# An antibody against a bacterial Bro-N domain-containing protein

An arginine stands out on this target, a bacterial Bro-N domain-containing protein: it puts a positive charge on a strand next to a cluster of aromatic side chains. The starting antibody Fv covers this patch with its heavy chain and meets neighbouring helices with its light chain.

Target: MSSDTKISIRFFDDREVRAVWDEKNAKWWFSALDIVAVLRDQSDYTKNRNYWKYLKAKFKKETNQVVSGTTQLKLMAADGKKYKSDMLDCEGVIALGKEFPSKKANRFIEWFTYSPESIDGKK

Starting design: VH: EVQLVESGGGVVQPGRSLRLSCAASGFTFSDFNMHWVRQAPGRGLEWVAVILDDGSITHYVDSVKGRFTISRDNSKNTLYLQMNSLRAEDTAVYFCASSRFFANGVFPYWGQGTLVTVSS VL: DIQMTQSPSSLSASVGDRVTITCRASQSRPYNLNWYQQKPGKAPNLLIFALDYLKSGVPSRFSGSGSGTEFTLTISSLQPEDFAAYYCLQGSPRTVTFGQGTRLEIK

Here is the predicted structure of the unmutated complex.
Amino acid sequence: MSSDTKISIRFFDDREVRAVWDEKNAKWWFSALDIVAVLRDQSDYTKNRNYWKYLKAKFKKETNQVVSGTTQLKLMAADGKKYKSDMLDCEGVIALGKEFPSKKANRFIEWFTYSPESIDGKK
Amino acid sequence: EVQLVESGGGVVQPGRSLRLSCAASGFTFSDFNMHWVRQAPGRGLEWVAVILDDGSITHYVDSVKGRFTISRDNSKNTLYLQMNSLRAEDTAVYFCASSRFFANGVFPYWGQGTLVTVSS
Amino acid sequence: DIQMTQSPSSLSASVGDRVTITCRASQSRPYNLNWYQQKPGKAPNLLIFALDYLKSGVPSRFSGSGSGTEFTLTISSLQPEDFAAYYCLQGSPRTVTFGQGTRLEIK
């Protein structure tokens, strides 16, 4: 008995970024809360969840592409249980990163889209 | 230094087959998706195919589906393109290119290309 | 999926000129829009990714912009080394699509 779900976990500045493969659409979906945690450099789940709620409301008013590219999938949490999580496709992740005017957000977008060998895994 | 080196190009008659190879070095090959992109003489760039970093998933441009097969051997850091039932319109320089895991059209690394000529 | 229309197909300009190249997409996915430069007999080189981020080492005279389905590459003051072919590129869920290209030639 094996799972059909393909999951990838990558790390940016020691924070996990979880991705789930969507076979039907041939694309990856990324945990919105993982992206928010990376961009805010924030470990507190509740703070990140509240900030994401705020961003979703803002984007909805602006008809931003982040909202139009969002879906929900179940992800495994640290307690071993699966919870519905807001997911972004590649376009949504980049759009979200652009809302953070910081050097960290720029580094993240570069890492997310392409990564020179010296940035991604070497000192 | 990152290097991608294509080989296996040549002149063949329509209906025949060729196998292209792309040898990679200077980066962790198994962390990258690999692509073939071609350019007909005097023409623009056309994406051909992608294979994910672990080889599990492939996609092709419609014009080559059923005729071309992309594959990789991560133990040899090598990408392949098996081209069957070649047609004149397949004449092009074939580049291999790498992308991050997400296959979103960002190609930081390219080979120099290998020429395939299909002529009667 | 995505269709990309690039204009103009060729352009003549002088060193020092400001040049714009336009790319239109059939879908509004601007943050997957990328620009490449290709010199004769060479592989393409990435210039701009994710709409308007310059790749490391690319001169600041290059810039990308756009919204909706219309995107531009701008070279603010042409240098001799900028005479090349330019391509826009957009990723889709299943495929990757290039524009037809723009040849930038010396006047």

Residues are numbered sequentially along each chain, not by an antibody scheme. All structures and changes in binding come from computer predictions, not measurements. Each mutant is built on the running best and compared with it.

## CDR-H3 and the aromatic patch

Heavy-chain F102R leaves predicted binding essentially unchanged. The phenylalanine lies against target F30 and F112, whereas the arginine only grazes N25 and A26 in a shifted pose. Heavy-chain R100 gains hydrogen bonds to the target backbone while CDR-H2 loses contacts, so gains and losses may cancel. The starting design stays.

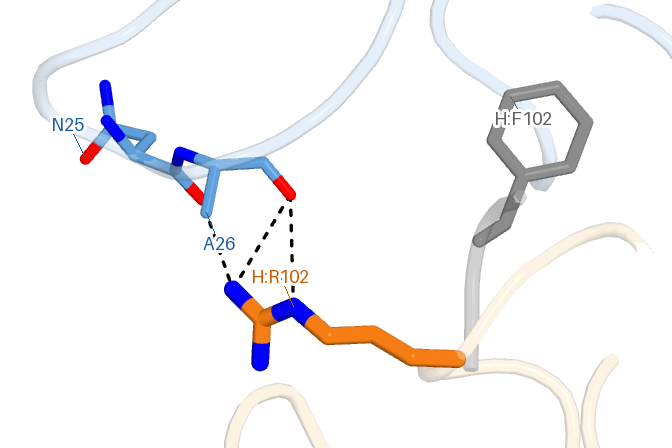
Heavy-chain F102R near target N25 and A26, with the old binder laid onto the new pose; the old side chain is gray, the new one orange and target residues blue. Dashes in these pictures mark polar contacts in a single prediction; the description keeps to bonds found in a majority of the models.

Heavy-chain R100H with light-chain N32L improves predicted binding. The arginine sat near the like charge of target R10. Histidine, mostly neutral, plausibly eases that repulsion, and it hydrogen-bonds to the backbone of target W111 and F112. Light-chain L32 rests against target E91, where the asparagine made a backbone hydrogen bond. Neither substitution can take sole credit, and both enter the running best.

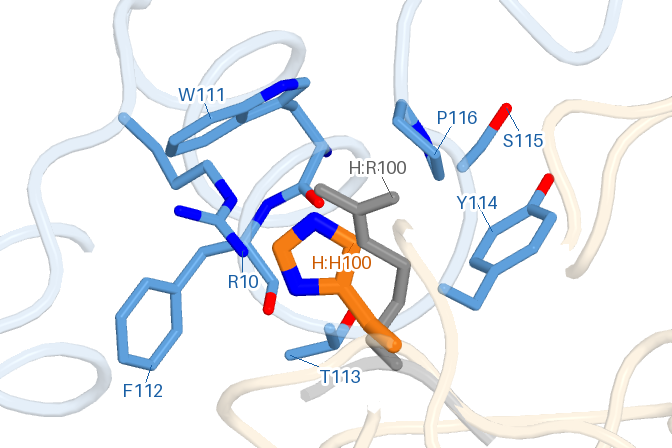
Heavy-chain R100H with target R10 and the stretch from W111 to P116.

## The helical face and the edges of the site

Heavy-chain F32L plus light-chain F49M makes a much poorer predicted binder. Heavy-chain F32 touched target P116, but leucine finds no steady partner. Light-chain F49 spanned target I109, E110, T113 and Y114, of which methionine keeps only T113. Flat rings may cover these surfaces better, and both are retained.

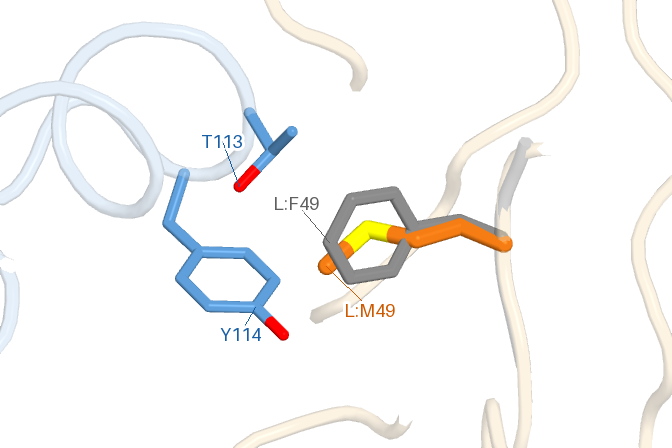
Light-chain F49M with target T113 and Y114, the old binder laid onto the new pose.

For heavy-chain F101Y with light-chain S56D, the predicted effect is negative. The tyrosine extends the phenylalanine's contact with target R10 to S8 and W28. However, the aspartate puts a negative charge near target E110, which the serine only brushed. Repulsion is a plausible cause, though the hydroxyl could also cost something. Neither substitution is kept.

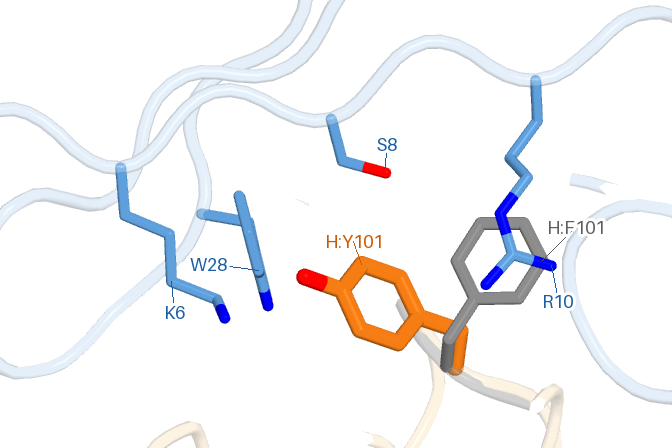
Heavy-chain F101Y with target K6, S8, R10 and W28.

Predicted binding is reduced by heavy-chain S56H with light-chain L32A. Histidine loses the serine's hydrogen bond to target K6, although heavy-chain D53 gains a salt bridge there. Alanine trades the leucine's packing against target E91 for a backbone hydrogen bond. Either loss could matter, and the pair is dropped.

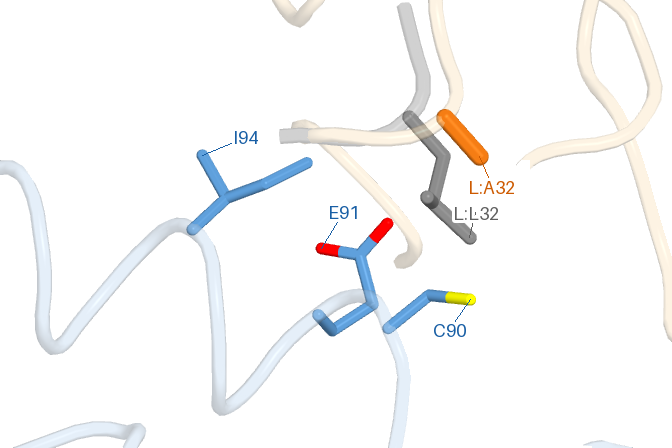
Light-chain L32A with target C90, E91 and I94.

## CDR-H1 and the light-chain loops

Heavy-chain S30P with light-chain R94L gives a better predicted binder. Neither serine nor proline at heavy-chain 30 contacts the target steadily, so any effect there is probably on loop shape. Light-chain R94 touched target A26, and leucine adds W21, a suitable partner for a nonpolar side chain. Their contributions cannot be separated, and both join the running best.

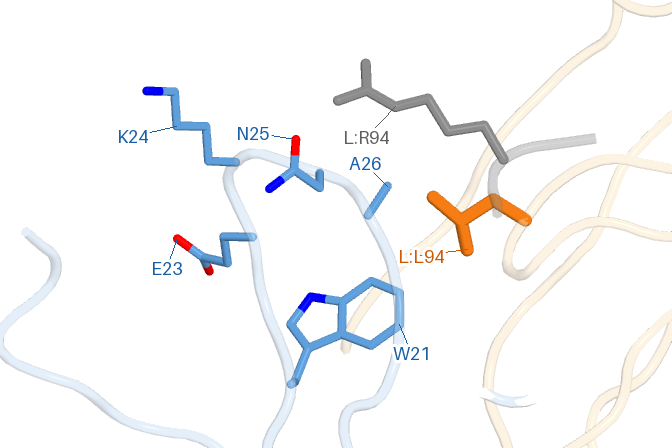
Light-chain R94L with target W21 and E23 through A26.

Light-chain F49L, on its own, reduces predicted binding. This framework residue keeps target Y114 but exchanges E110 for T113. Light-chain A50 gains contacts with target I94 and K98, evidently without compensating. As the methionine mutant hinted, an aromatic ring seems to suit this position, and F49 stays.

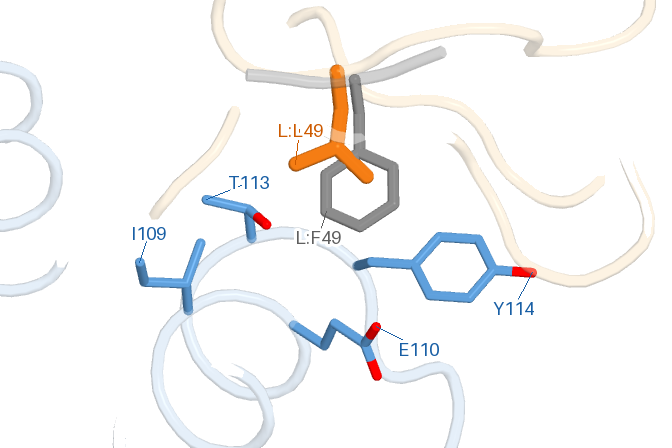
Light-chain F49L with target I109, E110, T113 and Y114.

Light-chain Y31N and L32Y together have a negative predicted effect. Y31 lay along target E91, I94, A95 and K98; the smaller asparagine gives up A95 but hydrogen-bonds to K98. At light-chain 32, tyrosine keeps the leucine's contacts with target C90 and E91. Reduced coverage of the helix may explain the result, and the pair is discarded.

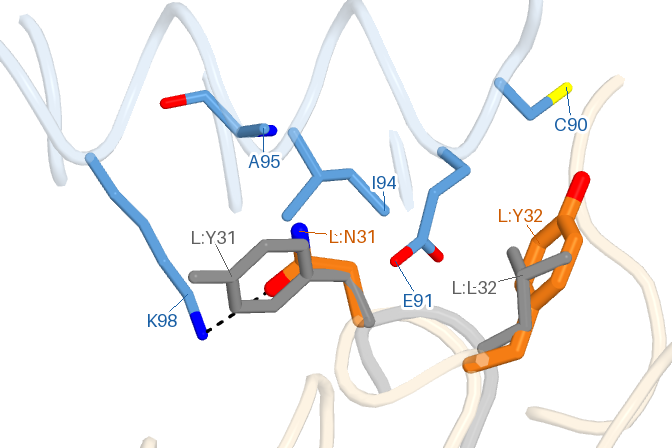
Light-chain Y31N and L32Y with target C90, E91, I94, A95 and K98.

## The tip of CDR-H3

Heavy-chain F102R, applied to the current running best, improves predicted binding. The phenylalanine touched target S8, R10, A19, W28, F30 and F112. Arginine keeps F30 and F112, adds W111, and hydrogen-bonds to the backbone of W111 and F112, while heavy-chain F101 takes over S8 and W28. Arginine suits aromatic rings and backbone carbonyls, which apparently outweighs its nearness to target R10.

This substitution made no difference in the starting design, so context matters: perhaps removing heavy-chain R100 opened this spot. R102 is carried forward.

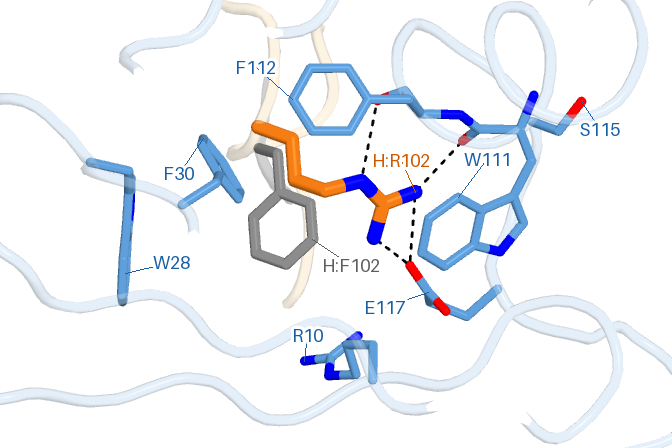
Heavy-chain F102R with target R10, W28, F30, W111 and F112.

With heavy-chain R102D, predicted binding is sharply reduced. Aspartate leaves target F30, W111 and F112 for K27, W28 and C90, hydrogen-bonding to the W28 backbone, and heavy-chain F101 loses S8 and W28. A short, negative side chain cannot donate the arginine's hydrogen bonds, which probably contributes. R102 stays.

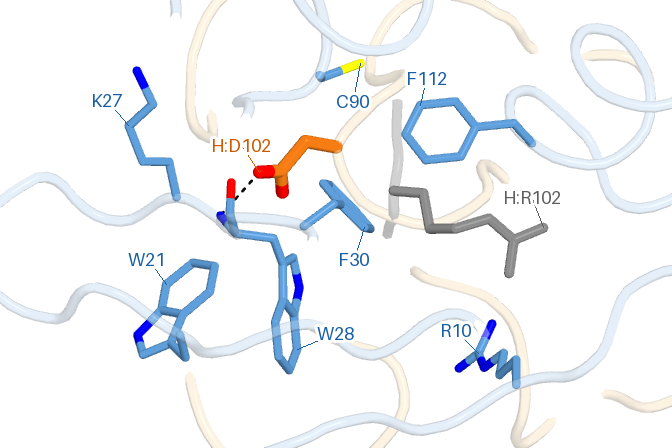
Heavy-chain R102D with target K27, W28, F30, C90 and F112.

## CDR-L2 and target K98

Light-chain D52E leaves predicted binding about the same. Glutamate preserves the salt bridge to target K98 and adds some packing against it. The flexible lysine seems to accept either length of acid, and the running best keeps D52.

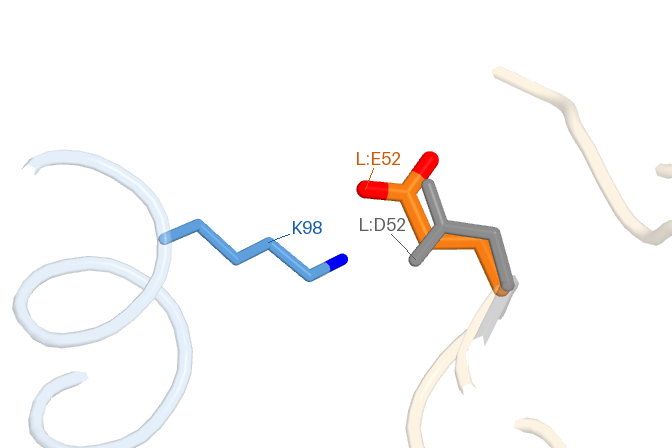
Light-chain D52E with target K98.

Heavy-chain F101P with light-chain Y53N also has a neutral predicted effect. Proline merely skims target W28, where phenylalanine covered S8, R10 and W28. Asparagine replaces the tyrosine's packing against target K98 and I109 with a hydrogen bond to K98. The contacts do not readily explain why losing these rings costs so little. Neither substitution is adopted.

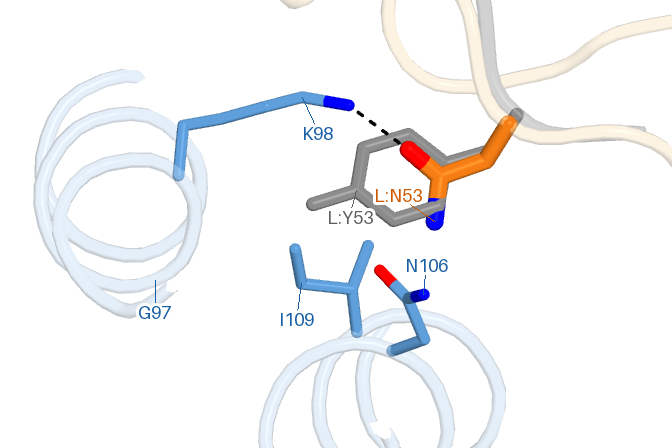
Light-chain Y53N with target G97, K98, N106 and I109.

## Around target R10

Heavy-chain R102F with light-chain L94K is a far poorer predicted binder. Phenylalanine still touches target F30 and F112 but forfeits the backbone hydrogen bonds, and heavy-chain D31 loses its salt bridge to target R10. Lysine, like the leucine, contacts target A26. Undoing the earlier gain at heavy-chain 102 probably explains part of the drop, with the lysine's share unknown. Both are set aside.

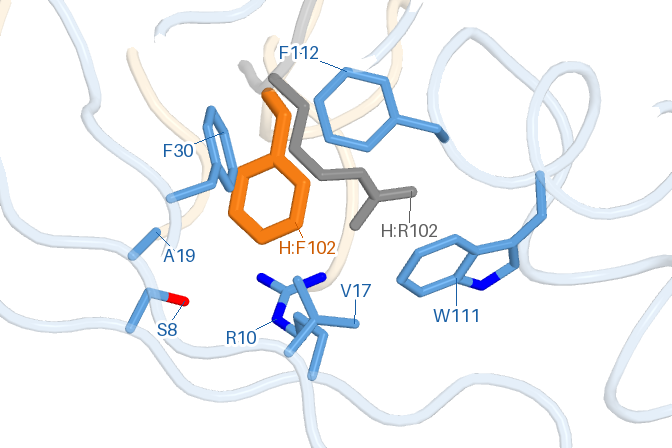
Heavy-chain R102F with target R10, A19, F30, W111 and F112.

The predicted effect of heavy-chain D31R is negative. Aspartate formed a salt bridge with target R10, whereas arginine brings a like charge against it. Lost attraction and added repulsion are the likely reasons, so D31 remains.

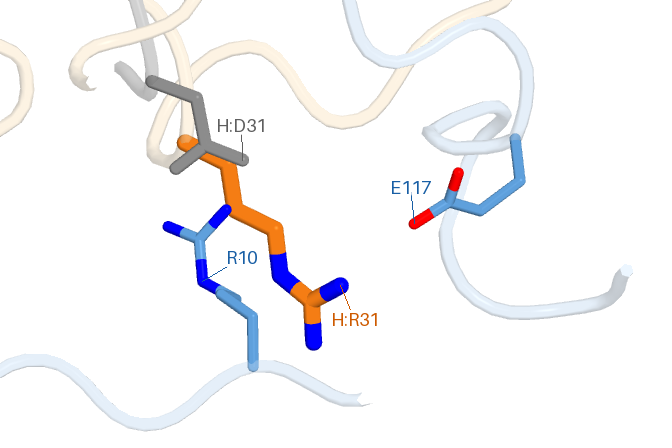
Heavy-chain D31R with target R10 and E117.

## What the target wants

The best design carries heavy-chain S30P, R100H and F102R with light-chain N32L and R94L. It is a much better predicted binder than the start, with a confidently modelled interface.

Final design: VH: EVQLVESGGGVVQPGRSLRLSCAASGFTFPDFNMHWVRQAPGRGLEWVAVILDDGSITHYVDSVKGRFTISRDNSKNTLYLQMNSLRAEDTAVYFCASSHFRANGVFPYWGQGTLVTVSS VL: DIQMTQSPSSLSASVGDRVTITCRASQSRPYLLNWYQQKPGKAPNLLIFALDYLKSGVPSRFSGSGSGTEFTLTISSLQPEDFAAYYCLQGSPLTVTFGQGTRLEIK

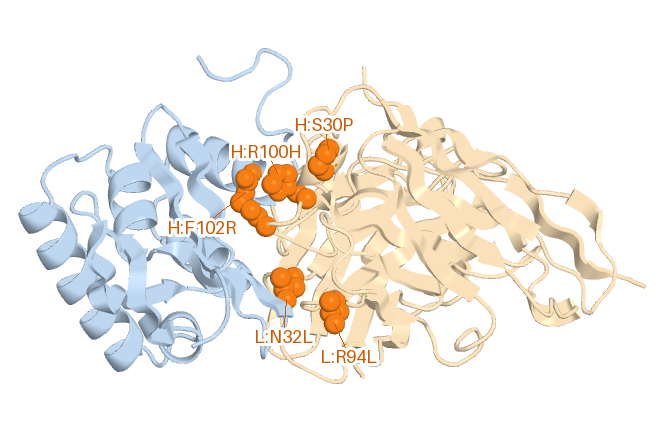
The final complex, with the target pale blue, the binder pale orange and side chains that differ from the start as orange spheres.

The predictions favor arginine at heavy-chain 102, lying against target F30, W111 and F112 and bonding to the backbone, at least in a background that includes heavy-chain H100. They favor an acid at heavy-chain 31 facing target R10. Either acid serves at light-chain 52 opposite target K98, and heavy-chain D53 and D54 pair with target K6.

On the helical face, they favor an aromatic ring at light-chain 49 against target T113 and Y114. Evidence from paired substitutions also supports light-chain Y31, L32 and L94 and heavy-chain F32, while heavy-chain 101 and light-chain 53 appear more tolerant.

The predictions argue against aspartate at heavy-chain 102, arginine at heavy-chain 31, leucine at light-chain 49 and, less certainly, an acid at light-chain 56 beside target E110.